Mutations in a helical minibinder against the transcription antitermination protein NusB

Target, NusB from Alphaproteobacteria: MTGDARGTSGAETAMNRRSAARLAAVQALYQMQLGGATAEEAIAQFTGTSPRPPTADDDHPSRLPPPDPSLFGAIVRGVAQRRASLDGMIGGALTTDWTVDRLQILVRLILEAGVFELTERPDVPPRVAINEYVNLAHAFFDGAEPGLINGVLDAIAKAYRGDEMARARG

Starting binder: QRRITREELREAWVEWLEDMEELFEYYKEELEDADSEDEYEEVRREYAEDVSTADQRFLEAYMKFQ

This is the structural model for those sequences.
């Protein structure tokens, strides 16, 4: 297997588009919290700023795949619609002295998106979804936050997808 | 496609947070001062464009770090 000499594959591009969609969804959810936009306004803004394919004329052409719009919209809309239920599940996985309201806002949003995906997107293996949101947390935080996010998502995945967690252990 | 360091990603992250706070405070005042529906919609459009630019900048940094 000589992966170091290969370019980006179609499957790898699709995974990158989903990773980009998860970050973009957290950014949109943050803007909804800060500025009061609805989920549909945030999705329309995302659609209206169409990703531009890289061109030879760009000084710094982007080679990044555009975020997957289906996953982006699903997360933003799903979190907005189910926030109370998602927060309840997160709160149940936290210690007795913690509430969702005490979490740093971006920690809370990453957890809400992760729990939504774990509970409403059964097509994604649960350990893959957990790893994606923990990786996102590692990009932003150096402290205890990635460990907390991992622990909460793992507990919820075991509660809702326990059979898959037992089989998908890597 | 140049990868970036974790330190460079952290700098982009701090910059994004600062941009979000600054854009919110600036455009909150502009929306309050708008005198017409046309002006209100133009301010909203400008806000959306500035947010999209900041979001894209950080998204690009994140994907280069991956």
């Amino acid at each position: 297997m000589t992966g170091d000499a290969r370019g980006t594959s179609g499957a790898e591009t699709a995974m990158n588009r989903r990773s980009a969609a998860r970050l973009a969804a957290v950014q949109a959810l943050y803007q909804m919290q800060l500025g009061g936009a609805t989920a549909e306004e945030a999705i329309a803004q995302f659609t209206g700023t169409s990703p531009r394919p890289p061109t030879a004329d760009d000084d710094h052409p982007s080679r990044l795949p555009p975020p997957d719009p289906s996953l982006f919209g699903a997360i933003v809309r799903g979190v907005a619609q189910r926030r109370a239920s998602l927060d309840g599940m997160i709160g149940g996985a936290l210690t007795t002295d913690w509430t969702v309201d005490r979490l740093q806002i971006l920690v809370r949003l990453i957890l809400e998106a992760g729990v939504f995906e774990l509970t409403e997107r059964p097509d994604v293996p649960p350990r893959v979804a957990i790893n994606e949101y923990v990786n996102l947390a590692h990009a932003f935080f150096d402290g205890a936050e990635p460990g907390l996010i991992n622990g909460v998502l793992d507990a919820i995945a075991k509660a809702y997808r326990g059979d898959e967690m037992a089989r998908a252990r890597g | 496609q140049r990868r970036i360091t974790r330190e460079e990603l952290r700098e982009a992250w701090v910059e994004w947070l600062e941009d979000m706070e600054e854009l919110f405070e600036y455009y909150k005042e502009e929306l309050e001062d708008a005198d017409s529906e046309d002006e209100y919609e133009e301010v909203r459009r400008e806000y959306a464009e500035d947010v999209s630019t900041a979001d894209q900048r950080f998204l690009e940094a994140y994907m280069k770090f991956q």

The site combined a helical face of NusB, including A20, L23, Q27, Y30, Q31 and L34, with the stretch from L136 to D142, where a helix ran into a loop. The binder laid two helices across it. All structures and binding effects described here were computed, not measured, and may be mistaken. Each candidate carried mutations in the binder and was compared with the baseline, the best design up to that point.

E21V rendered the binder less potent in the prediction. Binder E21, in the first helix, had only grazed target Y30, and the valine candidate could not be placed on the target with confidence. So light a contact did not readily explain the loss.

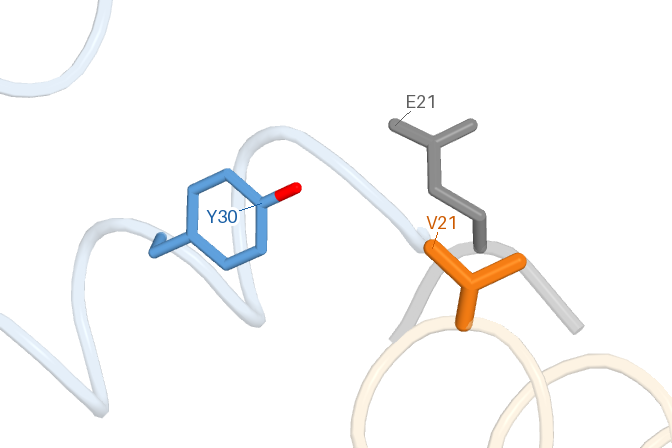
E21V near target Y30, with the old side chain in gray, the new one in orange and target residues in blue. The close-ups each come from a single predicted structure, whose polar contacts are dashed; a bond that most other predictions lack is treated as absent in the text.

The binder with Y62H + M63K was a much weaker predicted hit than the baseline. In its second helix, Y62 had rested against target L23, L136 and A139, and M63 against target N16, A20 and L64. No reliable pose emerged. Polar replacements probably suited this largely nonpolar surface poorly, although their effects could not be separated.

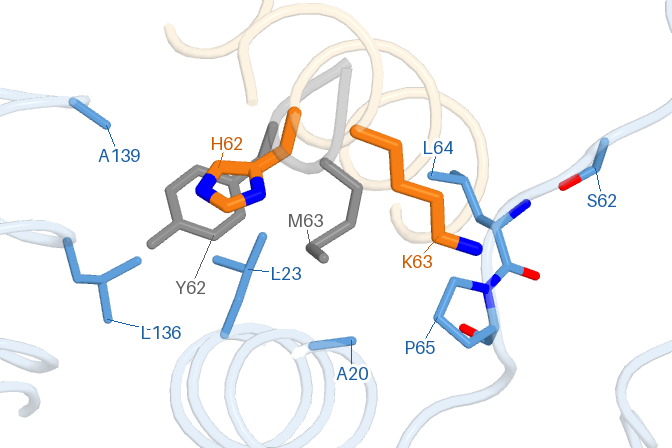
Y62H + M63K, overlaid on the earlier pose, with target A20, L23, L64, L136 and A139.

The S52F variant showed much better predicted binding and became the baseline. The serine, in the second helix, had hydrogen-bonded to target T49. Phenylalanine gave up that bond but lay against both T49 and P51 of the target, while binder F24 and Y47 gained contact with target G36. A broad nonpolar ring apparently offered more here than a small hydroxyl group.

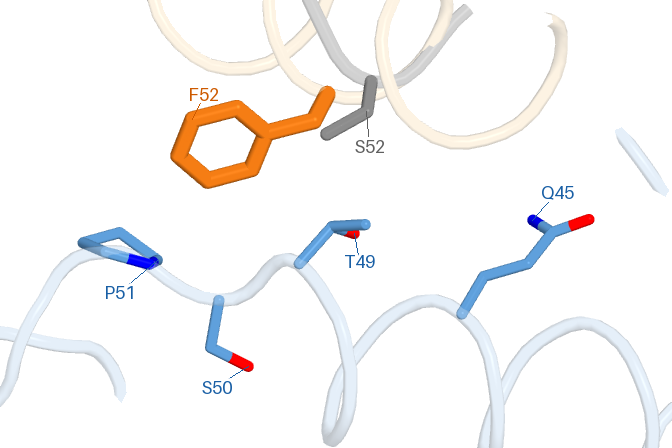
S52F with target Q45, T49, S50 and P51.

The E21D variant was predicted to bind far less avidly than the baseline. With F52 present, binder E21 had formed a hydrogen bond to target Y30. Aspartate merely brushed that tyrosine, and binder F24 lost contact with target G36. The charge was the same, which suggested that the shorter side chain lacked the necessary reach.

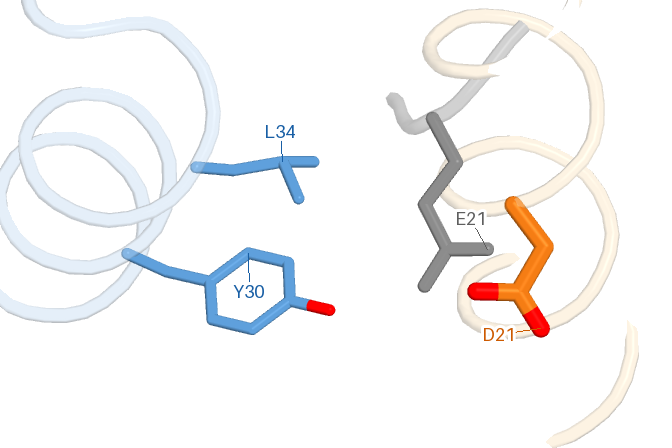
E21D with target Y30 and L34.

Given A48N + M63Q, the model expected greatly diminished binding. Binder A48 had sat against target Q45, and binder M63 against target N16 and L64. The candidate had no dependable pose. Asparagine may have crowded a close contact, or glutamine may have been too polar to replace methionine.

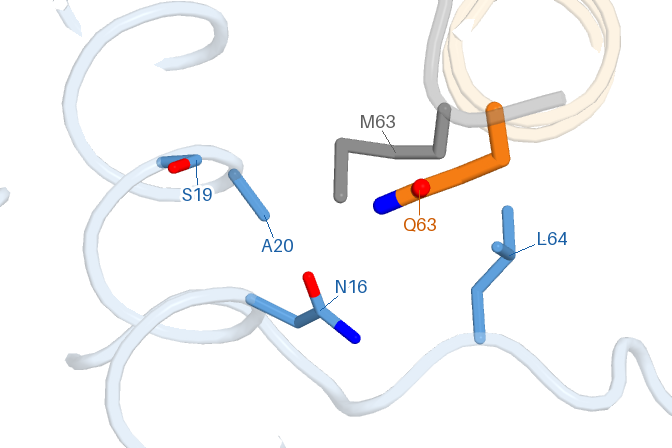
M63Q with target N16, S19, A20 and L64.

For L59E, predicted binding was much lower. Binder L59, in the second helix, had covered target A20 and L23, and its replacement left the binding arrangement uncertain. Neither target side chain could hydrogen-bond to a carboxylate, so burying one there was probably costly.

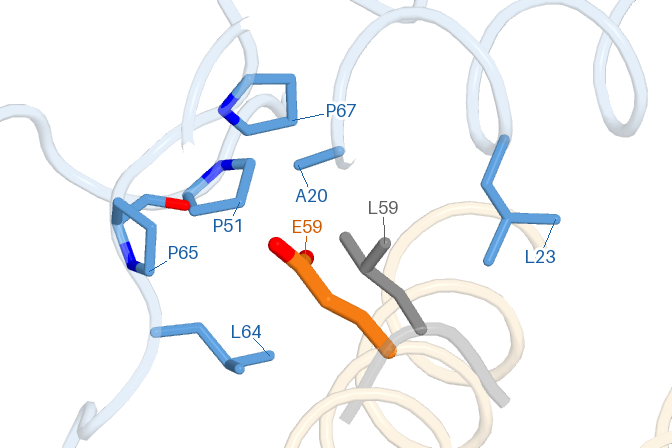
L59E, overlaid on the earlier pose, with target A20, L23, L64 and P67.

Y47F + Y62F rendered the binder far less potent in the model. Binder Y47 had hydrogen-bonded to target Q31 and touched G36, while binder Y62 had lain against target L23, L136 and A139. Each mutation removed only a hydroxyl group, yet no trustworthy pose remained. Loss of the bond to Q31 was a possible cause, but neither mutation was tested alone.

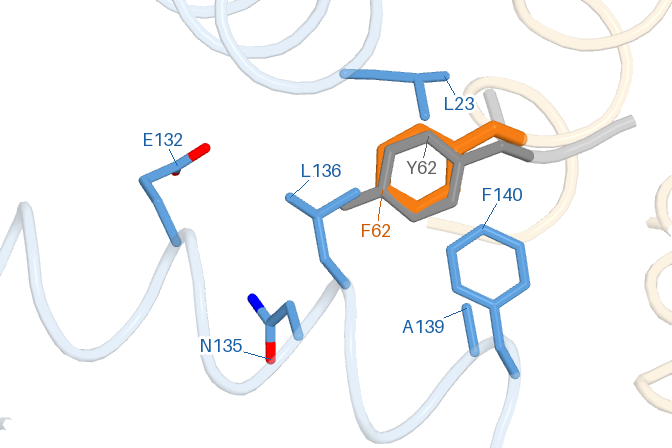
Y62F with target L23, E132, N135, L136, A139 and F140.

The binder with E21T + L59K was computed to be a much weaker hit. T21 lacked the hydrogen bond to target Y30 and only skimmed Q31, and K59 met target L64 instead of A20 and L23. The binder moved, bringing its R6 against target A139, F140 and F141, while its W16, M20 and F24 lost target Y30, Q31 and L34, respectively. Either mutation could have loosened its hold on the helical face.

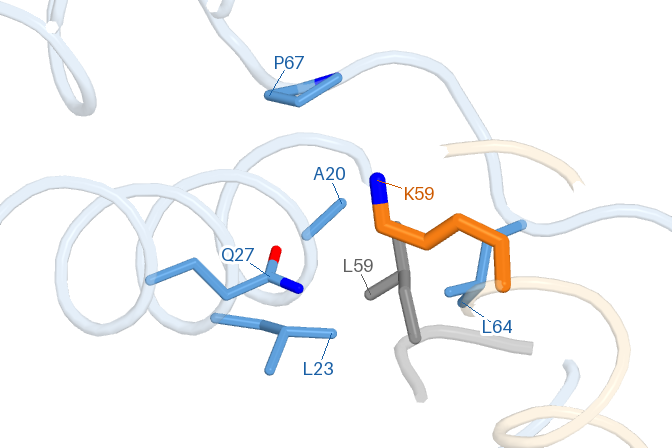
L59K with target A20, L23, Q27, L64 and P67.

The L9F + E21Y variant showed much poorer predicted binding. Binder L9 had rested on target A139, and binder E21 had bonded to target Y30. The model could not confidently position this candidate. Both rings added bulk to the first helix and may have fitted badly, although every earlier replacement of E21 had also accompanied a loss.

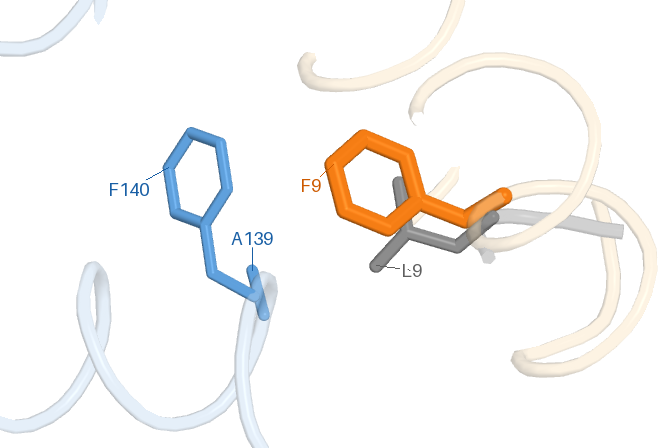
L9F with target A139 and F140.

The L59Y + E60Y variant was expected to bind less avidly than the baseline. Y59 kept target A20, reached L64 and hydrogen-bonded to the P65 backbone, but gave up L23. Y60 touched target L64, as the glutamate had. The binder settled differently, and its D55 lost a backbone hydrogen bond with target Q27. The new contacts seemingly did not repay that displacement.

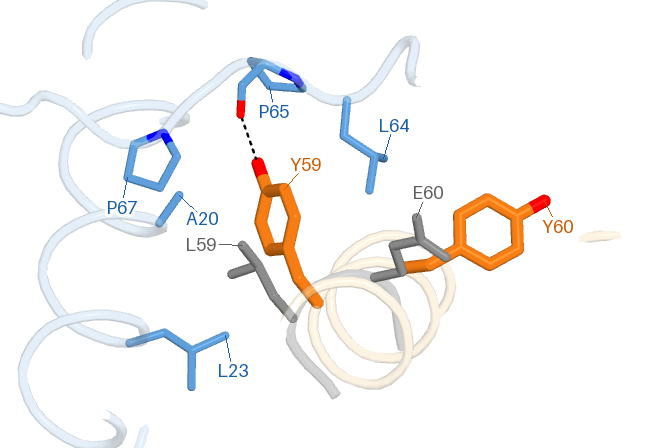
L59Y + E60Y with target A20, L23, L64, P65 and P67.

Given R44H + Q66M, the model anticipated sharply diminished binding. Binder R44, in the second helix, had formed a salt bridge with target E41, whereas histidine, shorter and mostly neutral, made no lasting contact. At the binder's C-terminus, methionine reached target S19 where glutamine had been free. The lost charge pair was the more plausible cause, though it was not isolated.

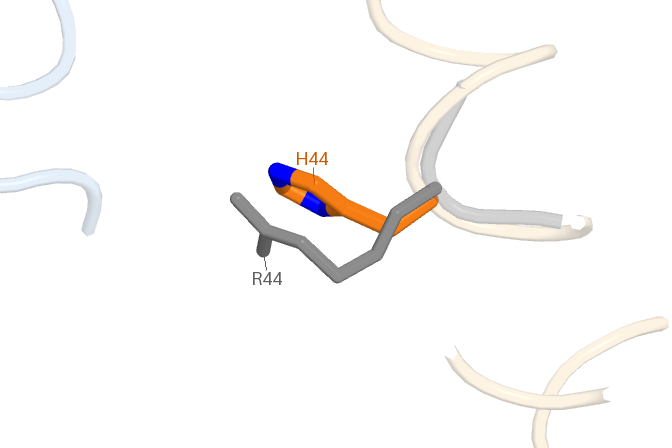
R44H, with the old binder overlaid on the new pose and no target residue close enough to draw.

For F24Y + F58K, computed binding was far lower. Binder F24 had lain over target L34, G35 and G36, and binder F58 against target L23 and F140. No convincing pose was found. The added hydroxyl may have lacked room, and lysine put a charge where a ring had met hydrophobic side chains. Either could have been responsible.

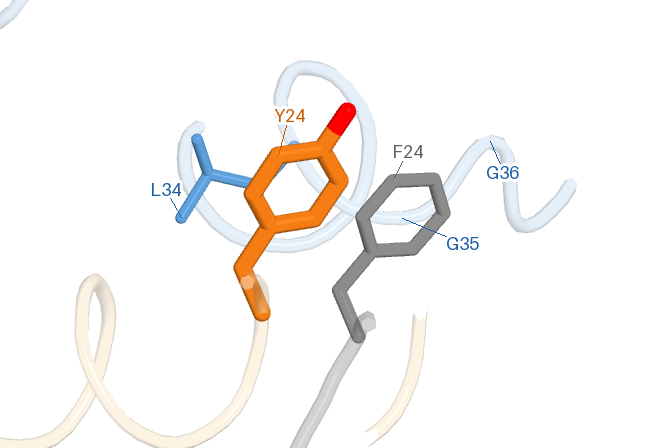
F24Y with target L34, G35 and G36.

R6Y rendered the binder less potent, according to the model. Near the start of the first helix, the arginine had hydrogen-bonded to the target H138 backbone and formed a salt bridge with D142. Tyrosine bonded to the backbone of target H138 and F141 and leaned against D142, but could not pair with its charge. This suggested a preference for a cation beside that acidic loop residue.

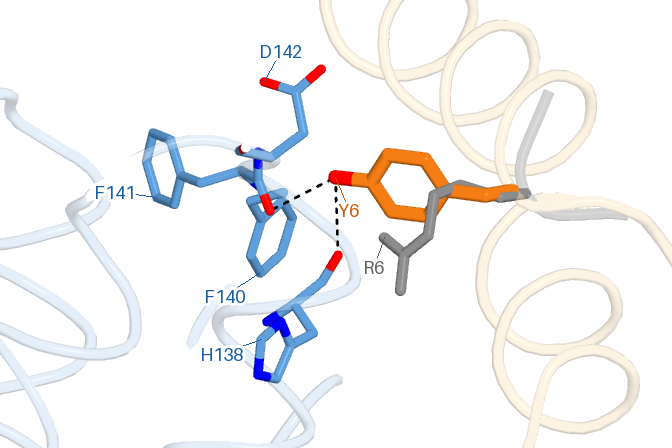
R6Y with target H138, F140, F141 and D142.

The binder with L59A was a weaker predicted hit than the baseline. Where leucine had covered target A20 and L23, alanine made only glancing contact with L23 and L64. Binder F24 and Y47 also lost target G36, and the salt bridge from binder R44 to target E41 disappeared. Together with the other candidates at this position, this implied a need for nonpolar bulk of about leucine's size.

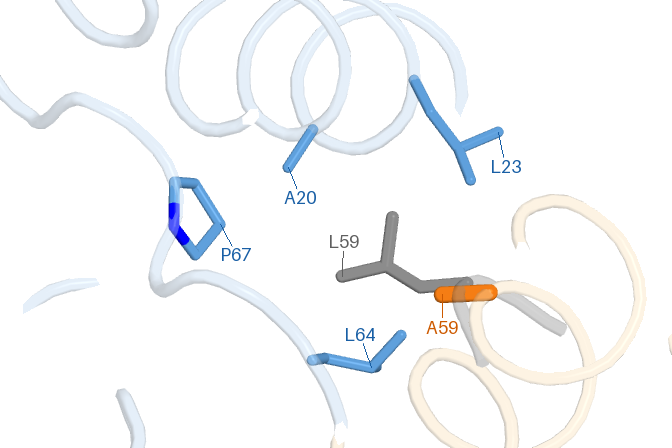
L59A with target A20, L23, L64 and P67.

The W13A + E22G variant showed much better predicted binding and replaced the baseline, retaining F52. Binder W13, in the first helix, had contacted target L106 and F140 and hydrogen-bonded to the F140 backbone. Alanine kept only the side-chain contact with F140, and position 22 made no consistent target contact before or after. Binder R10 gained a bond to the target H138 backbone and binder W16 reached target F140, although binder M20 lost target Q31 and binder F24 and Y47 lost target G36. Removing the large indole may have let neighboring residues sit better, but a contribution from G22 could not be excluded.

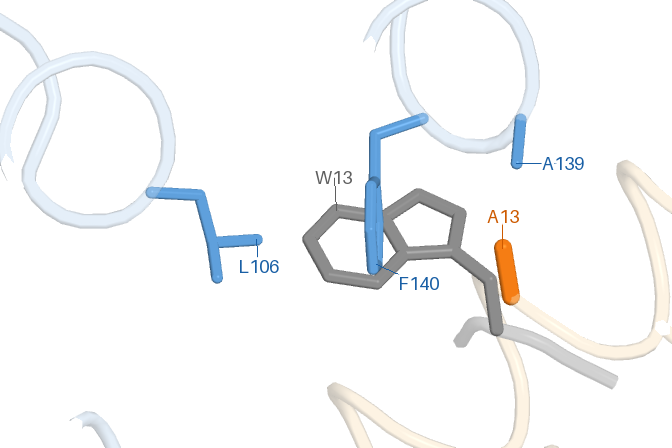
W13A with target L106, A139 and F140.

The W16Y + Q66L variant was predicted to bind less avidly than the baseline. Binder W16 had spanned target Q27, Y30, L106 and F140, of which tyrosine kept Q27 and F140. L66 newly met target N16 and S19, while binder M63 lost N16. Binder L17, F52 and D55 gained contacts, but F24 lost target G35 and Y47 its bond to target Q31. These mixed changes did not point clearly to either mutation.

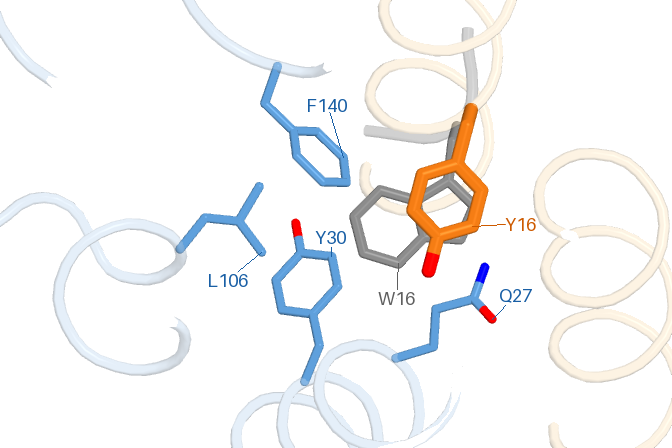
W16Y with target Q27, Y30, L106 and F140.

Given R10K + W16Y, the model expected essentially unaltered binding, and the baseline was kept. Binder R10 had hydrogen-bonded to the backbone of target H138, A139 and F141. Lysine retained the H138 bond and the salt bridge with target D142. Y16 lost target L106 but this time held Y30, and binder L17 and F52 gained target F140 and Q45, respectively. Tyrosine was therefore tolerable at position 16, at least alongside K10.

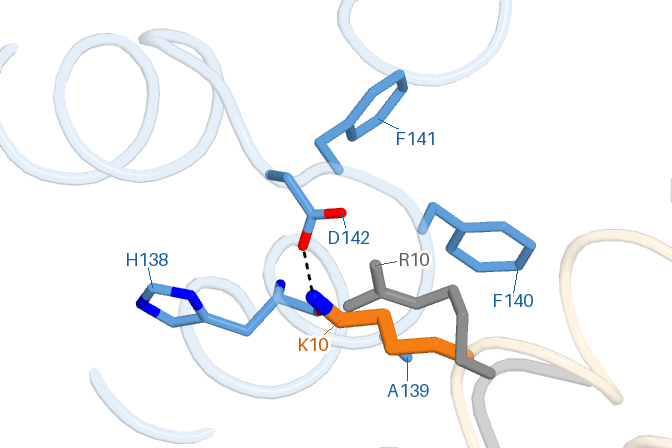
R10K with target H138, A139, F140, F141 and D142.

For R10K + D55N, predicted binding was higher, and both mutations were kept. K10 gave up the arginine's bonds to the target backbone but preserved contact with F140 and the salt bridge with D142. In the second helix, N55 lay against target Q27 and kept the backbone hydrogen bond, as aspartate had. Binder M20 regained target Q31, and binder F24 and Y47 regained target G36, though Y47 lost its bond to Q31. A neutral amide may have been easier to bury beside Q27, but neither mutation was tested alone.

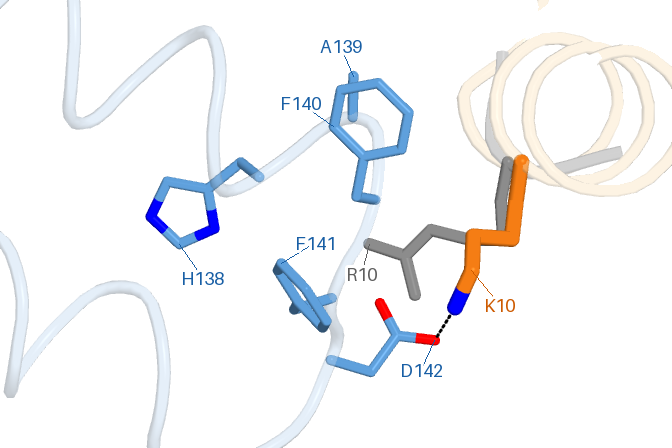
R10K with target H138, A139, F140, F141 and D142.

The best design overall carried R10K + W13A + E22G + S52F + D55N. It was predicted to bind far better than the starting binder, with a confidently modelled interface.

Final binder: QRRITREELKEAAVEWLEDMEGLFEYYKEELEDADSEDEYEEVRREYAEDVFTANQRFLEAYMKFQ

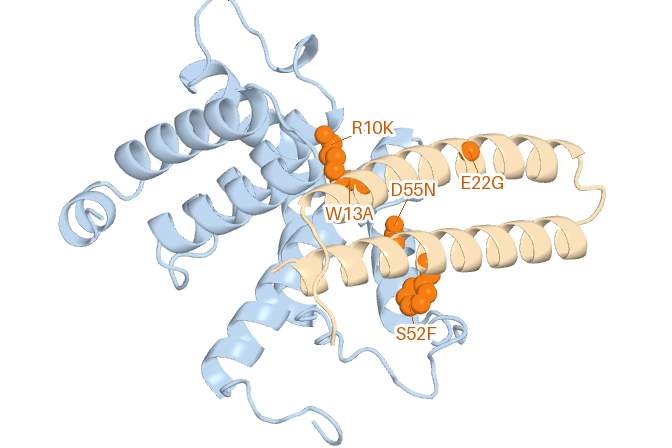
The whole final complex, with the target in pale blue, the binder in pale orange and side chains that differ from the start as orange spheres.

The predictions favored a largely nonpolar binding face with charge pairs at its edges. In the second helix, binder F58, L59, Y62 and M63 covered the patch formed by target A20, L23, L64, L136, A139 and F140, with leucine preferred at position 59. The clearest single gain came from a phenylalanine at binder position 52, which finally lay against target R52. In the first helix, binder W16, L17, M20 and F24 supplied hydrophobic bulk along target Y30, Q31 and L34 to G36. A small residue at position 13 beside target F140 and a neutral amide at position 55 beside target Q27 were favored, each only as part of a paired change.

Among polar positions, the predictions favored glutamate at binder position 21 for target Y30, positive side chains at 6 and 10 near the target's D142 loop, and probably arginine at 44 for target E41. They disfavored charged or polar replacements over the hydrophobic patch, trimming L59, replacing E21, and removing the hydroxyl groups of Y47 and Y62 together. Added contacts alone were no assurance of better predicted binding, especially when they displaced existing ones.